# Pairing with an exposed strand on Psb28

The edge of a β-strand poses an awkward chemical problem. Its backbone offers hydrogen bonds, but water already satisfies them, so a binder has to replace that water with well-aligned partners while accommodating the side chains nearby. On the photosystem II reaction center protein Psb28, the site combined a strand of mixed charged and hydrophobic residues with a helix and the glycine-rich loop that follows it.

Target sequence: MADGSKAVIQFLRGVDEPVVPDIRVTRSRDGRTGQAIFVFEQPEALAPEVMEAITGMFMLDEEGMLVTREVNGKFVNGKASALEATYTWKSEQDFERFMRFAQRYADSSGLGYSQDSGEAPASDSSNG

Starting minibinder, 64 residues: MYYESEYLEIEVQYLKKGRVAINVYAKKSGAIYMFMIPEGKIVEVEGFAIIVIDNKIYVEKLPQ

Co-folded model of the target and the binder:
């Protein structure tokens, strides 16, 4: 059994991106649609030989894989400095699937709650 | 942590490694924004700048 319920992001299949992005999620008023924007500052995927091979961003966890092809480089002085990826959903089910990945990814990246808020009732069962 | 105004409801949870989860409900548009970013980084929501630092939420209306 894979108890490594690790959630990872890859720009090349099989190569985990170790840089943790800033994540911004926006949901519509009716909750059906929305998007997540990921910004990776100086990720390992910016290596020149890797950048030519990038066709998307893969989000992998125990439930499978989510994919977006909207990946763009950000350049400063002609040199790529960041990658920006946009993942869009059109249903509440897809949003809920994305949020399960995002939570697992945060846990796998060591970003669990720091325990200073006192919102304890649900915290220990939601850690992955 | 919680902040509320006529325009925004904000809930913040601290994460490990110096990051914060910021959840924003924008009352005028009905949109929901969620951020996972380093503490102290500025984010903008519908004309407001939001910063979370030292267990405090700072909100400032941006110039139009």
């Amino acid at each position: 059994m894979a108890d490594g319920s690790k959630a990872v992001i890859q720009f090349l299949r099989g190569v985990d991106e170790p840089v943790v992005p800033d994540i911004r999620v926006t949901r519509s008023r009716d909750g059906r649609t929305g998007q997540a924007i990921f910004v990776f500052e100086q990720p390992e995927a910016l290596a020149p030989e890797v950048m030519e091979a990038i066709t998307g961003m893969f989000m992998l966890d125990e439930e499978g894989m989510l994919v977006t092809r909207e990946v763009n480089g950000k350049f400063v002085n002609g040199k790529a400095s960041a990658l920006e990826a946009t993942y869009t959903w059109k249903s509440e089910q897809d949003f809920e699937r994305f949020m399960r990945f995002a939570q697992r990814y945060a846990d796998s990246s060591g970003l669990g709650y720091s325990q200073d808020s006192g919102e304890a009732p649900a915290s220990d069962s939601s850690n992955g | 942590m919680y902040y509320e105004s006529e325009y925004l409801e904000i809930e913040v949870q601290y994460l490990k490694k110096g990051r914060v989860a910021i959840n924003v409900y924008a009352k005028k548009s009905g949109a929901i924004y969620m951020f996972m970013i380093p503490e102290g980084k500025i984010v903008e929501v519908e004309g407001f700048a939001i910063i979370v630092i030292d267990n405090k939420i700072y909100v400032e209306k941006l110039p139009q």

All structures and outcomes here were computed rather than measured, with each effect judged by comparing predicted interfaces. Each design was made from the best one so far, called the template.

At the start, binder strand 4 lay along the target strand, with Ile32, Met34 and Met36 pairing backbone to backbone with target Arg27, Val25 and Ile23. Binder strand 2 and the turn after it met the target stretch from Ser109 to Ser114, while binder Arg19 and Lys41 formed salt bridges with target Asp22.

## Along the paired strand

All told, the Ile37Pro variant was predicted to bind far more weakly than the starting template. Binder Ile37, on strand 4, had rested against target Asp22, and with proline there the binder could not be placed reliably. Proline lacks an amide hydrogen and restricts the backbone, so it may have distorted the pairing next door, though losing the isoleucine's packing could also have mattered.

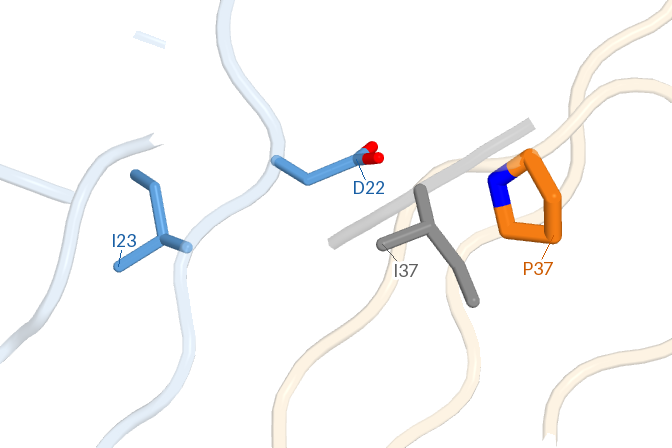
Ile37Pro beside target Asp22 and Ile23, with the old side chain in gray, the new one in orange and target residues in blue. Dashes in these pictures mark polar contacts in a single prediction; the description keeps to bonds found in a majority of the models.

In the model, Lys17Glu, Tyr33Thr and Phe35Glu together appeared to leave the binder worse at binding. In the template, Lys17 hydrogen-bonded from its turn to the backbone of target Ser109, while Tyr33 and Phe35 on strand 4 lay against target Thr26 and Arg24. No dependable arrangement emerged for the variant. Glutamate might seem a natural partner for Arg24, but any attraction apparently failed to offset losing the aromatic surfaces and the lysine.

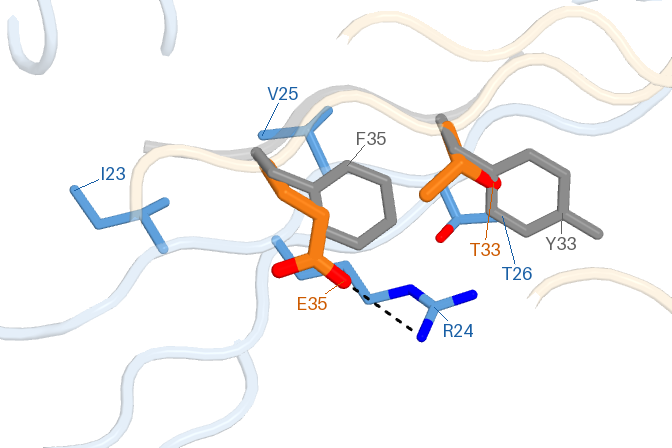
Tyr33Thr and Phe35Glu opposite the target strand from Ile23 to Thr26.

## Between the target's loop and its strand

Here Lys16His kept predicted binding about steady. Binder Lys16, on strand 2, touched target Leu111 and Gly112 and paired with the Gly112 backbone. Histidine preserved all this, reached target Tyr113 and Ser114, and hydrogen-bonded to the Tyr113 backbone. Binder Lys28 also gained a backbone hydrogen bond to target Arg29. The extra contacts brought no clear advantage, and the template kept its lysine.

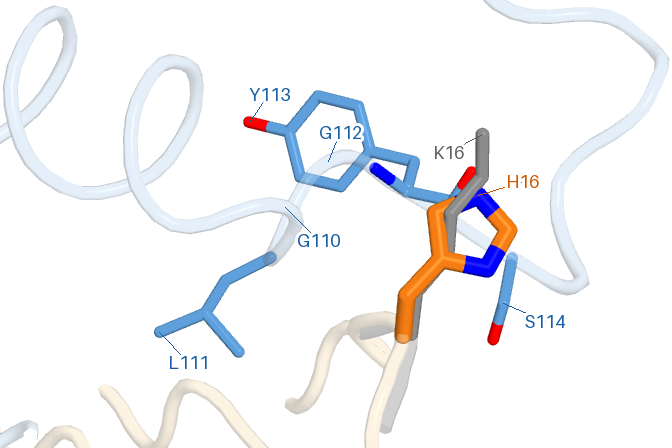
Lys16His alongside target residues Gly110 to Ser114.

Predicted binding deteriorated after Tyr14Met, Lys17Asn and Phe35Tyr. The original binder residues had respectively paired with the backbone of target Ser114, met Ser109 through Leu111, and leaned on Arg24. The variant's position was too uncertain to read new contacts. Asparagine may have been too short to stand in for lysine, but the loss could not be assigned to any one mutation.

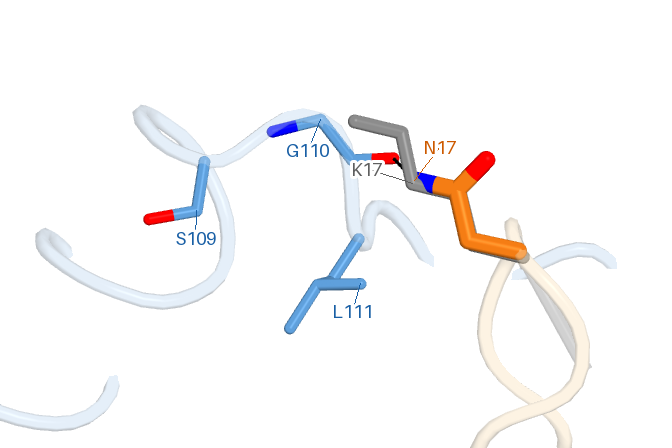
Lys17Asn near target Ser109, Gly110 and Leu111.

The computed effect of Lys17Asn, Met36Ser and Val45Ala on binding was detrimental. Binder Asn17 only grazed target Ser109 through Leu111, without lysine's hydrogen bond. Binder Ser36 still paired with the backbone of target Ile23 but lost methionine's packing against Ile23 and Ala106. Position 45, on binder strand 5, had no lasting target contact either way. Shortening the two interface side chains was a plausible cause, suggesting that backbone pairing needed support from packing.

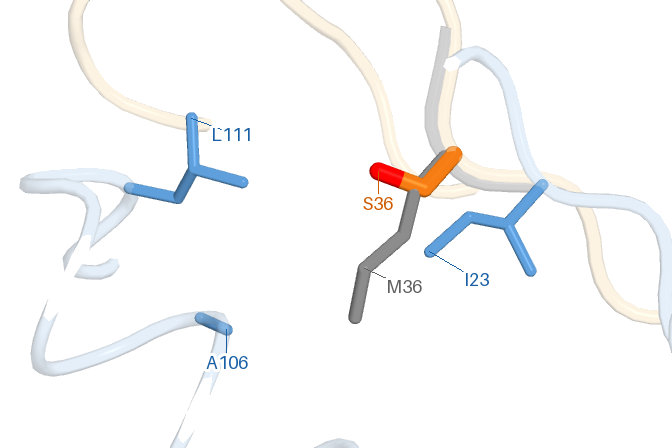
Met36Ser with target Ile23, Ala106 and Leu111.

Next came Gln13Val, Ala21Leu and Ile32His, and the resulting design was a tighter predicted binder than the template. On binder strand 2, Val13 stayed against target Tyr113 but gave up glutamine's hydrogen bond to it. Binder Leu21, on strand 3, made no steady target contact, just like the alanine before it. His32 maintained the backbone pairing with target Arg27, and binder Ser29 gained a backbone hydrogen bond to target Arg29.

Valine's preference for strands, internal packing by leucine or a more polar neighbor for Arg27 might each have helped. All three mutations were carried forward in the new template.

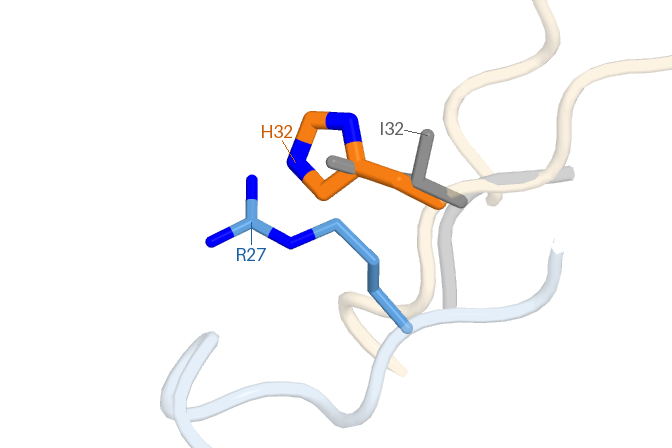
Ile32His next to target Arg27.

Overall, the variant with Tyr14His, Leu15Thr and Phe35Tyr was expected to bind much more weakly than this new template. Binder Tyr14 had made backbone hydrogen bonds with target Ser114 and Ser117, Leu15 had nestled against Leu111 and Tyr113, and Phe35 had covered Arg24. The prediction settled on no convincing complex. Small, polar threonine probably suited the hydrophobic Leu111 and Tyr113 poorly, although it was never tested alone.

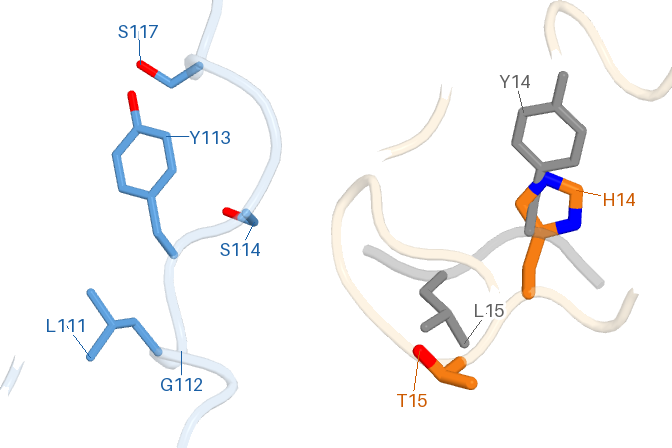
Leu15Thr and Tyr14His facing target Leu111 through Ser114, along with Ser117.

## Around the two ends of strand 4

In the model, Pro38Lys appeared to leave the binder no better or worse at binding. Proline at this end of binder strand 4 only brushed target Asp22, and lysine did the same. A positive charge near the carboxylate was not enough to produce a salt bridge, and the proline stayed.

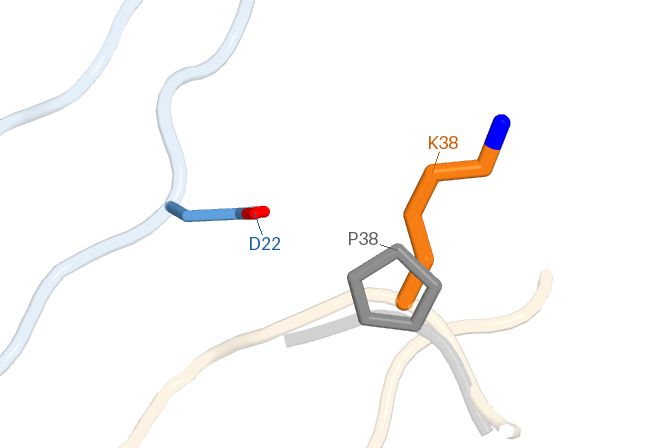
Pro38Lys near target Asp22.

At the strand's other end, Gly30Trp sharply lowered predicted binding. Binder Gly30 had made only glancing contact with target Ser28 and Arg29, whereas tryptophan lay against Arg29. That added contact did not explain the loss. Glycine may have allowed a backbone shape or a close approach that the bulky residue could not.

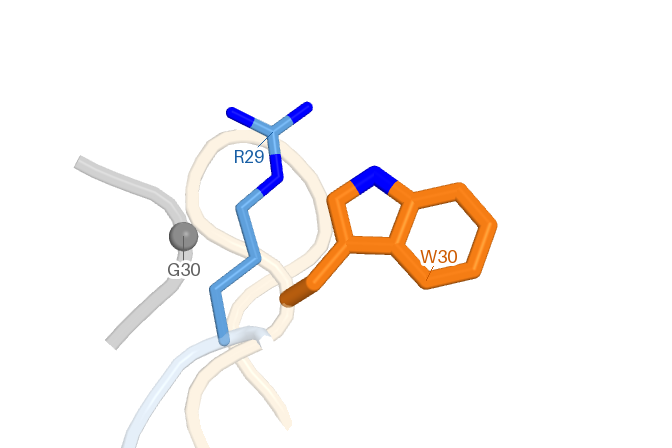
Gly30Trp beside target Arg29.

Modelled binding after Arg19Glu, Ser29Trp and Ala31Ile deteriorated greatly. From binder strand 3, Arg19 had hydrogen-bonded to the backbones of target Val20 and Pro21, touched Val20 and Leu111, and formed a salt bridge with Asp22. Binder Ser29 had bonded through its backbone to target Arg29, while Ala31 scarcely reached Arg27. The variant had no trustworthy placement. Glutamate cannot donate arginine's hydrogen bonds and should repel Asp22, making it a likely contributor, but the two bulkier replacements may have shared the blame.

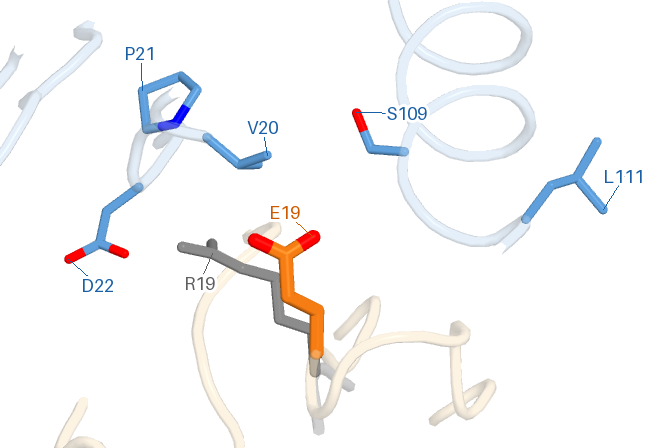
Arg19Glu among target Val20, Pro21, Asp22, Ser109 and Leu111.

The predicted effect of Arg19Asn, Met36Arg and Pro38Asn on binding was strongly detrimental. In the template, Met36 sat against target Ile23 and Leu111, Arg19 engaged Val20 through Asp22, and Pro38 hardly met the target. The new contacts could not be resolved. The design probably suffered from removing a positive charge that had a partner, adding one in a hydrophobic spot, or both.

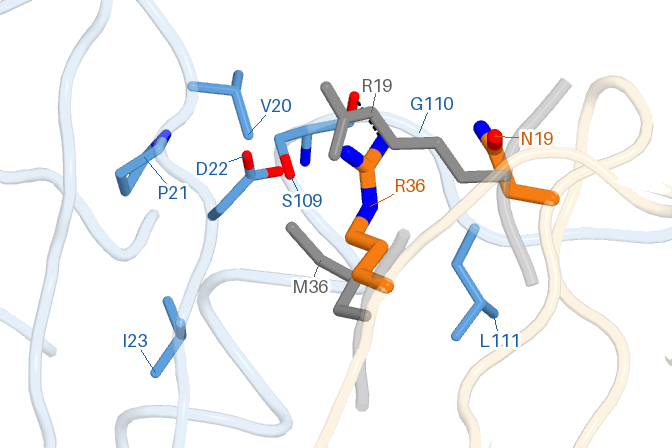
Met36Arg and Arg19Asn with target Val20 through Ile23 and Ser109 through Leu111.

His32Leu was then evaluated alone, and the result was a looser predicted binder than the template. Binder Leu32 kept the backbone pairing with target Arg27 and even added packing against it, so the contacts did not account for the decline. Histidine's polarity may simply have suited this charged neighborhood better.

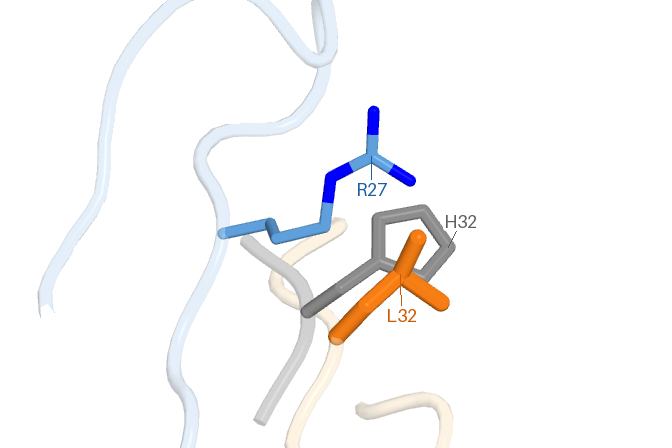
His32Leu opposite target Arg27.

## The binder's sheet and its contact edge

All told, the Ile51Lys variant was predicted to bind more strongly. Neither residue at this position on binder strand 6 made sustained contact with the target, but binder Glu44, on strand 5, gained a backbone hydrogen bond to target Arg24. The benefit was presumably indirect, perhaps through a small adjustment of the sheet. Lys51 was carried forward in the template.

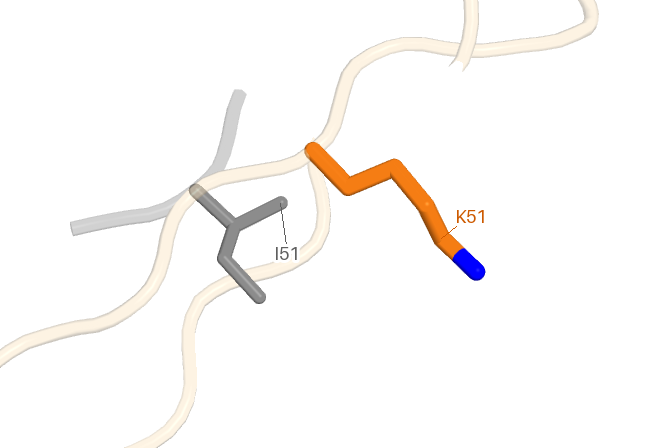
Ile51Lys, with no target residue close enough to be drawn.

In the model, His32Leu, Met36Leu and Ile37Val appeared to leave the binder worse at binding than the updated template. All three strand 4 positions kept their target partners: Arg27 for position 32, Ile23 and Leu111 for 36, and Asp22 for 37. However, the unchanged binder Met34 lost its packing against target Val25, hinting at a subtly altered fit. Because His32Leu had already been unfavorable alone, the two conservative mutations could not be judged separately.

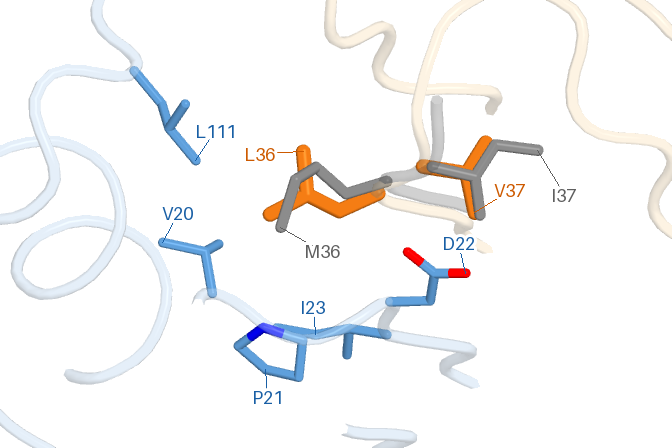
Met36Leu and Ile37Val beside target Val20 through Ile23 and Leu111.

Here Lys16Tyr, His32Trp and Met36Asn lowered computed binding steeply. Binder Lys16 had touched target Leu111 and Gly112, His32 had paired with Arg27, and Met36 had contacted Ile23 and Leu111. How the variant would sit remained unclear. A short polar residue at position 36 plausibly sacrificed hydrophobic packing, as serine had, though either new aromatic ring could also have interfered.

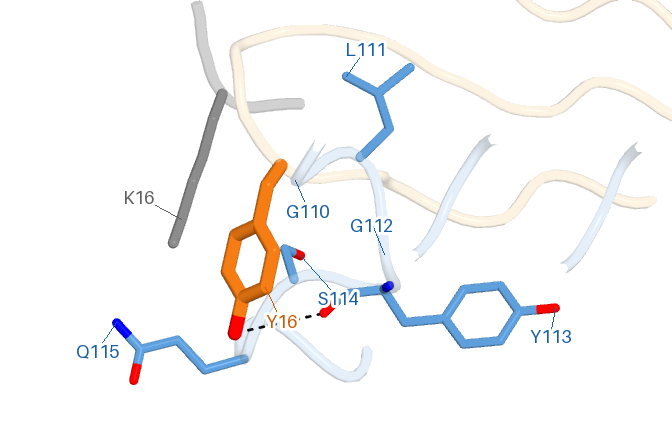
Lys16Tyr along target residues Gly110 to Gln115.

Predicted binding after Ile37Asn deteriorated severely. Binder Ile37 had lain against target Asp22, and the asparagine variant yielded no reliable bound geometry. Unlike proline, asparagine keeps its backbone amide hydrogen, so a missing donor could not explain both results. Both residues favor strands less than isoleucine does, which suggested that this position needed a hydrophobic, strand-forming side chain.

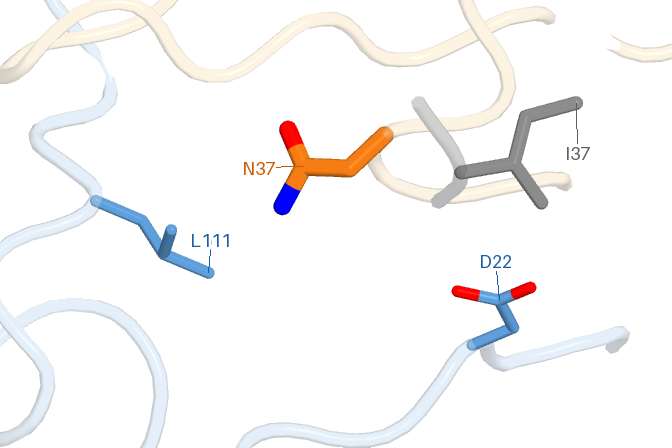
Ile37Asn laid onto the template's pose, with target Asp22 and Leu111.

## The whole interface

The best design carried Gln13Val, Ala21Leu, Ile32His and Ile51Lys. It was predicted to bind far better than the starting design, and its interface was modelled with confidence.

Final sequence: MYYESEYLEIEVVYLKKGRVLINVYAKKSGAHYMFMIPEGKIVEVEGFAIKVIDNKIYVEKLPQ

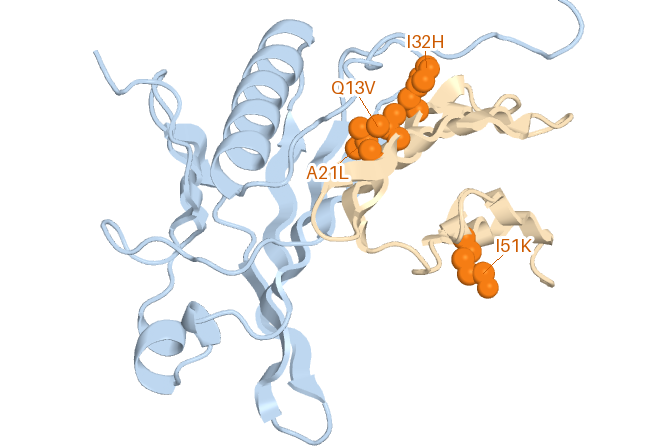
The final complex, with the target in pale blue, the binder in pale orange and side chains that differ from the start as orange spheres.

The predictions favored a binder strand whose positions 32, 34 and 36 paired with the backbones of target Arg27, Val25 and Ile23. Methionines at 34 and 36 supplied hydrophobic packing, the first against target Val25 and Met99 and the second against Ile23 and Leu111, while aromatics at 33 and 35 covered target Thr26 and Arg24. Single mutations gave the clearest preferences in the binder: glycine over tryptophan at 30, histidine over leucine at 32, isoleucine over proline or asparagine at 37 and, away from the interface, lysine over isoleucine at 51.

Around that strand, the favored designs kept Leu15 against target Tyr113, Lys17 reaching the backbone of target Ser109, and Arg19 and Lys41 countering target Asp22. On the less direct evidence of combined mutations, the predictions argued against acidic or shorter residues at binder positions 17 and 19, and against polar or charged replacements at 15 and 36.